# An antibody Fv against a Bacillota NimC/NimA family protein

The target, a NimC/NimA family protein from Bacillota: MNKIVEALKKAGTFFIATEDGDQPRVRPFGAVLEYDGKPYLCTGNAKPCFAQMKANPKVEISATYPDHSWLRLTAKVEPIDSDDIRAAMLEEYPELKGMYHVGDGIFEVLEIKEASGGIYSFGAEPVIL

The starting Fv, numbered sequentially along each chain: VH: EVQLVQSGAEVKKPGESLKISCKGSGYDFTNYWIGWVRQMPGKGLEWMGDIAPDSSFTYYSEKFKVQVTISADKSISTAYLQWSSLKASDTAMYYCARVKVTRTFFIDYWGQGTLVTVSS VL: DIVMTQTPLSLSVTPGQPASISCRSSQSLLAFNGVNYLHWYLQKPGQSPQLLIYEASNRFEGVPDRFSGSGSGTDFTLKISRVEAEDVGVYYCMQSLGLSDTFGQGTKVEIK

None of these binders was made or assayed, so every structure and binding effect is a prediction.

## Around the target's N-terminal helix

Step 1 is heavy-chain D54T/F105E. D54 hydrogen-bonds to the backbone of target M1, while F105 lies against target E6, K9 and K10. The pair is expected to reduce affinity greatly. No reliable binding mode emerges, so any explanation is tentative, but glutamate may be a poor cover for the lysines' hydrocarbon stems and may repel target E6.

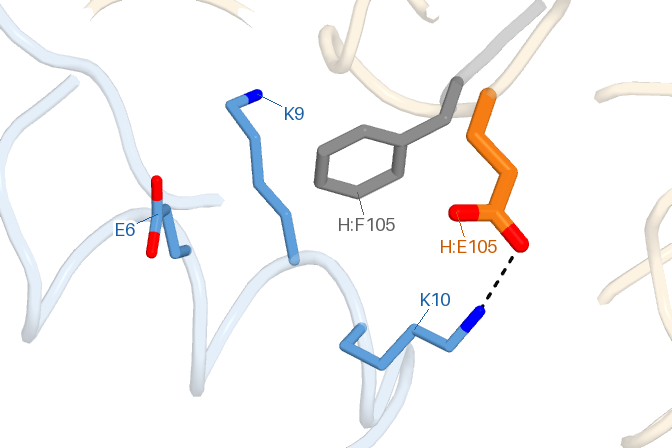
Heavy-chain F105E beside target E6, K9 and K10, with the old side chain gray, the new one orange and target residues blue. Dashes in these pictures mark polar contacts in a single prediction; the discussion ignores those that don't recur across predictions.

Step 2 tries light-chain Y37N/L97M. Y37 hydrogen-bonds to the backbone of target K9 and rests on target G12, while L97 only grazes target K10 to G12 and P66. Affinity is expected to fall sharply, and the Fv's placement becomes uncertain. Asparagine is probably too short to replace the tyrosine's bond, although the methionine could also contribute.

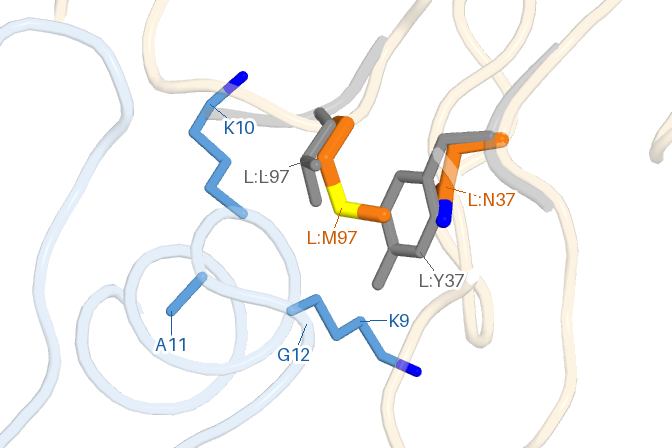
Light-chain Y37N/L97M, overlaid on the earlier pose, with target K9 to G12.

## CDR-H3, CDR-L1 and their neighbors

Step 3 combines heavy-chain D54R/R103H with light-chain N33D. D54 bonds to target M1, and R103 contacts target E92 and Y93 while forming a salt bridge with target E95. N33 bonds to the backbone of target G30 and touches target Y93. These substitutions are expected to reduce affinity severely, leaving no dependable complex. Losing a positive charge and adding a carboxylate plausibly suits this acidic patch badly.

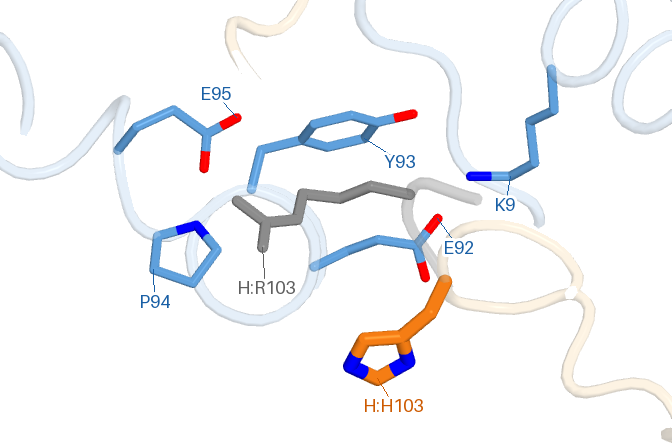
Heavy-chain R103H, overlaid on the earlier pose, with target K9 and E92 to E95.

Step 4 makes heavy-chain T102K/R103K and light-chain Y37A. T102 bonds through its backbone to target K9, R103 pairs with target E95, and Y37 meets target K9 and G12. A large reduction in affinity is expected. The model settles on no clear arrangement. Since lysine keeps the charge at heavy-chain 103, the missing tyrosine or arginine's particular geometry may be responsible.

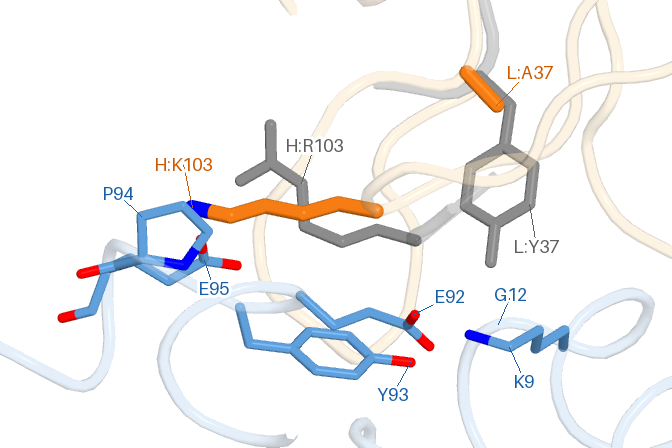
Heavy-chain R103K and light-chain Y37A, overlaid on the earlier pose, with target K9, G12 and E92 to E95.

Step 5 brings heavy-chain F57D and light-chain A31Q/F32R. F57 covers target K3, V127 and L129, and A31 sits on target G12. F32 nestles against target T13 and P28 to G30, its backbone bonding to that threonine. The set is expected to reduce affinity drastically. The new contacts cannot be assigned, but trading two well-packed rings for charges probably sacrifices nonpolar burial.

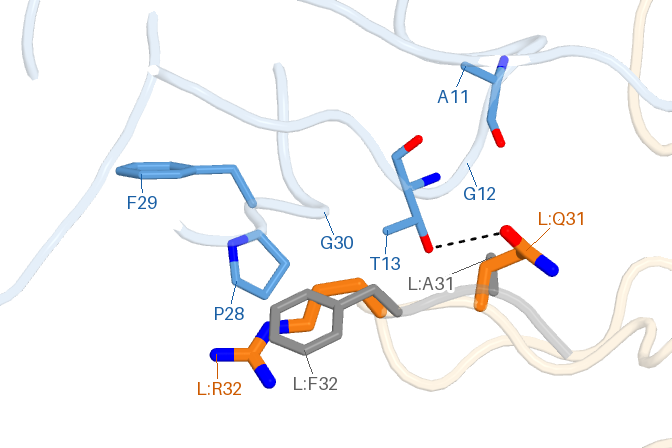
Light-chain A31Q/F32R with target A11 to T13 and P28 to G30.

Step 6 pairs heavy-chain T102R with light-chain N33T, at positions that hydrogen-bond to target K9 and G30, respectively. This is expected to enhance affinity, and the variant replaces the starting design as the current lead. R102 keeps the backbone bond and also reaches the backbone of target E91. T33 gives up the bond to target G30 but fits against target G30, A31, Y93 and E95, hydrogen-bonding to the last. Either substitution could help by engaging more of this patch.

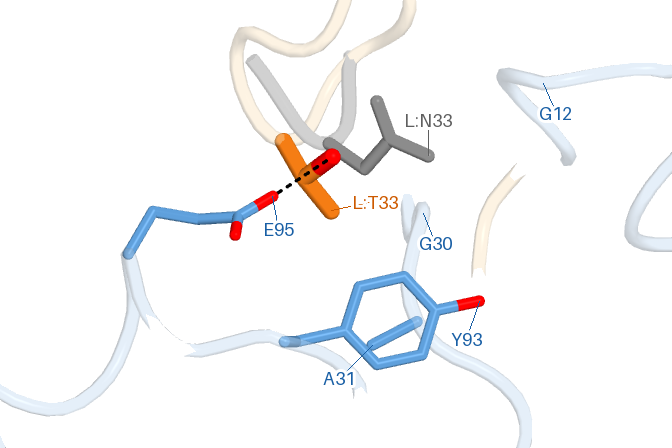
Light-chain N33T with target G30, A31, Y93 and E95.

## CDR-H2 and the target's termini

Step 7 is heavy-chain A52N/F57L. A52 scarcely reaches target M1, whereas F57 lies across target K3, V127 and L129. Enhanced affinity is expected, and both substitutions join the current lead. N52 hydrogen-bonds to target E6, while L57 merely brushes target V127. Heavy-chain W33 trades contact with target M1 for target K10, and heavy-chain D54 lets go of target M1. The new bond to the helix may outweigh these losses.

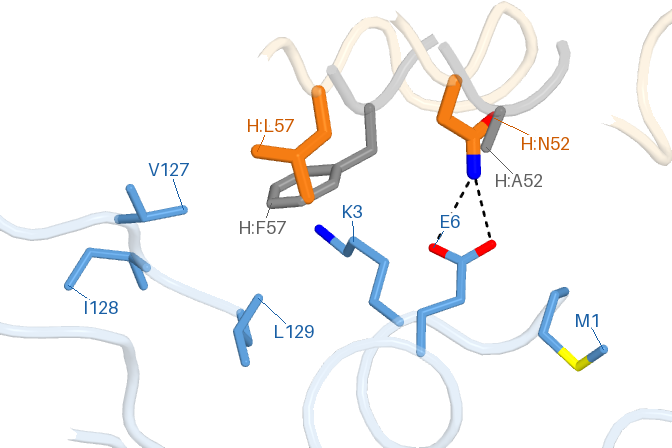
Heavy-chain A52N/F57L with target M1, K3, E6 and V127 to L129.

## The CDR3 loops and their surroundings

Step 8 combines heavy-chain F105V with light-chain L97F/G98L. F105 covers target E6, K9 and K10, L97 touches target P66, and G98 shares a backbone-to-backbone hydrogen bond with target K10. The combination is expected to reduce affinity steeply and yields no trustworthy pose. A side chain in place of glycine may obstruct the close approach of the two backbones.

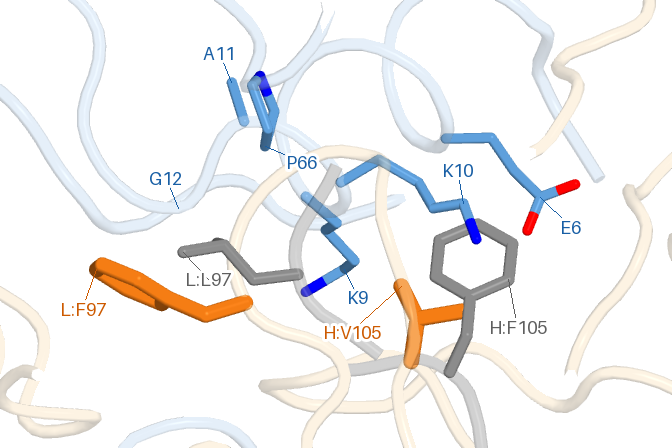
Heavy-chain F105V and light-chain L97F with target E6, K9 to G12 and P66.

Step 9 makes heavy-chain K100L/F106Y and light-chain T33N. Neither heavy-chain residue touches the target consistently, while T33 meets target G30, A31 and Y93. The changes are expected to reduce affinity, so the current lead stands. N33 regains its bond to target G30 but loses target A31. Threonine's branched shape may fit better, though L100 and Y106, still without lasting target contacts, could be altering CDR-H3 indirectly.

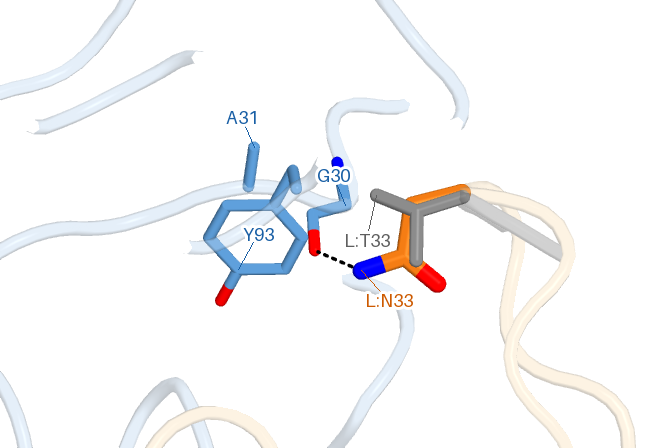
Light-chain T33N with target G30, A31 and Y93.

Step 10 tries heavy-chain R103N with light-chain A31N/Y37Q. R103 bridges to target E95, A31 and Y37 both touch target G12, and Y37 bonds to target K9. Affinity is expected to drop a long way. N103 bonds to the backbone of target E92 and still touches target Y93, but the salt bridge is gone. N31 stays on target G12, while Q37 only skims target K9 and G12. Losing the bridge and the tyrosine's bond is the likely cost.

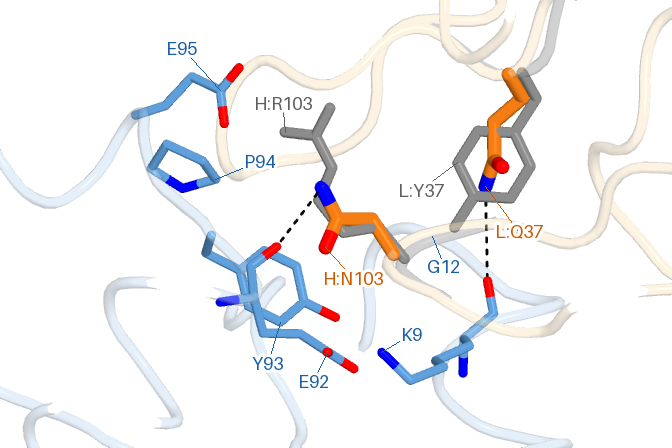
Heavy-chain R103N and light-chain Y37Q with target K9, G12 and E92 to E95.

Step 11, light-chain Y37H/G98V, changes the residues that bond to the backbone of target K9 and K10. It is expected to reduce affinity greatly, with no well-defined complex. Histidine lacks tyrosine's reach and valine restricts the backbone, so both neighboring bonds may suffer.

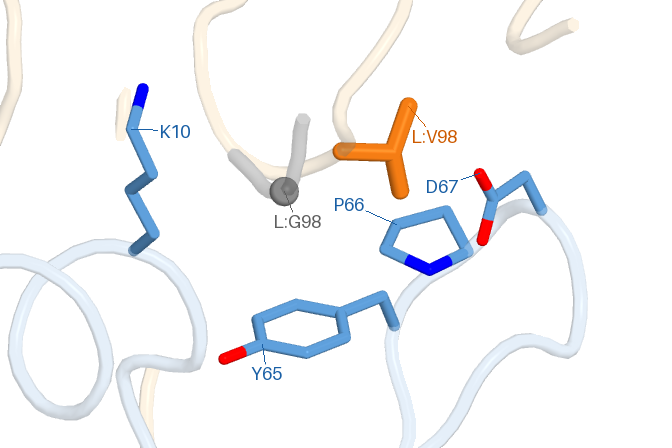
Light-chain G98V, overlaid on the earlier pose, with target K10 and Y65 to D67.

Step 12 joins heavy-chain Y59R to light-chain G34R/G98W. Y59 leans on target K10, G98 bonds to that lysine's backbone, and G34 lightly touches target E95. Here too affinity is expected to be much reduced, and the docking is unresolved. Tryptophan may crowd the interface, and R59 may repel target K10.

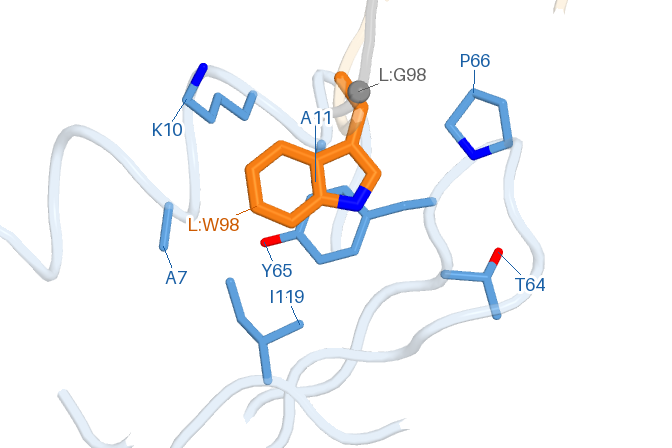
Light-chain G98W, overlaid on the earlier pose, with target K10, A11, Y65, P66 and I119.

## The heavy chain along the helix

Step 13 is heavy-chain W33S/V101E/F105L. W33 bonds to target E6 and lies against target E6 and K10, V101 touches target M1, and F105 spans target E6, K9 and K10. Together the substitutions are expected to enhance affinity, and all three pass into the current lead. S33 preserves the bond, L105 contacts target M1, K9 and K10, and E101 contacts target M1, K9 and E34.

Heavy-chain T30 also gains a backbone bond with target M1, and heavy-chain D50 a salt bridge with target K10. Smaller side chains may let the helix settle closer, outweighing two like-charge approaches: heavy-chain E101 to target E34, and heavy-chain D50 to target E6.

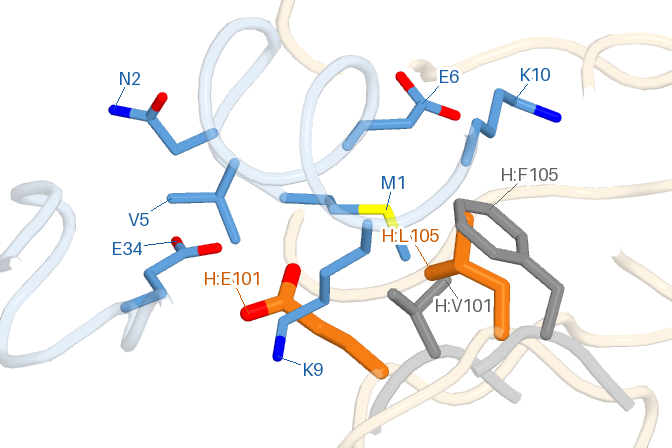
Heavy-chain V101E/F105L with target M1, E6, K9, K10 and E34.

Step 14 is heavy-chain S33F/L57F/E101I. S33 bonds to target E6, L57 touches target L129, and E101 meets target M1, K9 and E34. Reduced affinity is expected, and the substitutions are dropped. F33 touches target E6 without a hydrogen bond, F57 recovers target K3 and V127, and I101 removes the repulsion with target E34. However, heavy-chain T30 loses its bond to target M1, and heavy-chain N52 and S55 lose packing against target M1 and K3. Renewed bulk may be displacing the target's N-terminus.

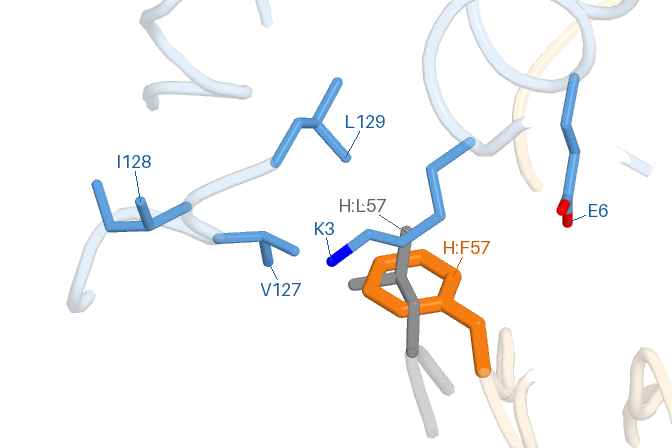
Heavy-chain L57F with target K3, E6 and V127 to L129.

## The whole interface

The best design comes from step 13 and carries heavy-chain W33S/A52N/F57L/V101E/T102R/F105L and light-chain N33T. Its interface is confidently modelled, and its expected affinity is far above that of the starting design.

Its sequence: VH: EVQLVQSGAEVKKPGESLKISCKGSGYDFTNYSIGWVRQMPGKGLEWMGDINPDSSLTYYSEKFKVQVTISADKSISTAYLQWSSLKASDTAMYYCARVKERRTLFIDYWGQGTLVTVSS VL: DIVMTQTPLSLSVTPGQPASISCRSSQSLLAFTGVNYLHWYLQKPGQSPQLLIYEASNRFEGVPDRFSGSGSGTDFTLKISRVEAEDVGVYYCMQSLGLSDTFGQGTKVEIK

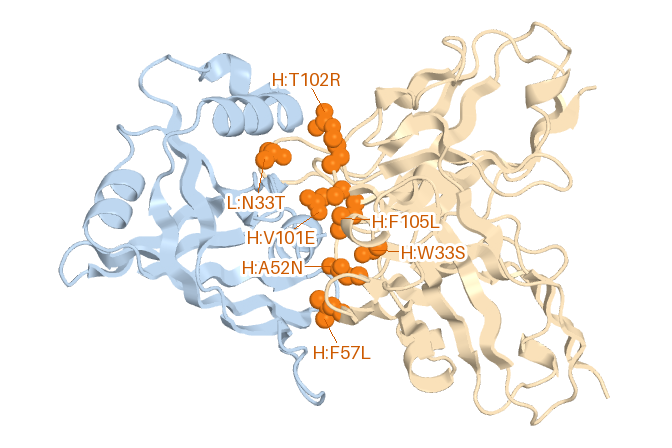
The final complex, with the target pale blue, the binder pale orange and side chains that differ from the start as orange spheres.

The predictions favor a binder that holds the target backbone at K9 and K10, using tyrosine at light-chain 37, glycine at light-chain 98 and the backbone of heavy-chain 102. Nearby, they favor phenylalanine at light-chain 32 and threonine at 33 against target P28 to A31, and arginines at heavy-chain 102 and 103 facing target E91 to E95. Along the helix, the preferred combination has small hydrogen-bonding residues at heavy-chain 33 and 52 for target E6, aspartate at heavy-chain 50 for target K10, and leucine at heavy-chain 105.

The same predictions argue against shortening light-chain Y37, adding bulk at light-chain G98, replacing heavy-chain R103, or putting charges at light-chain 32 or heavy-chain 57 and 105. Every step changes several residues at once, so each single-position preference remains an inference.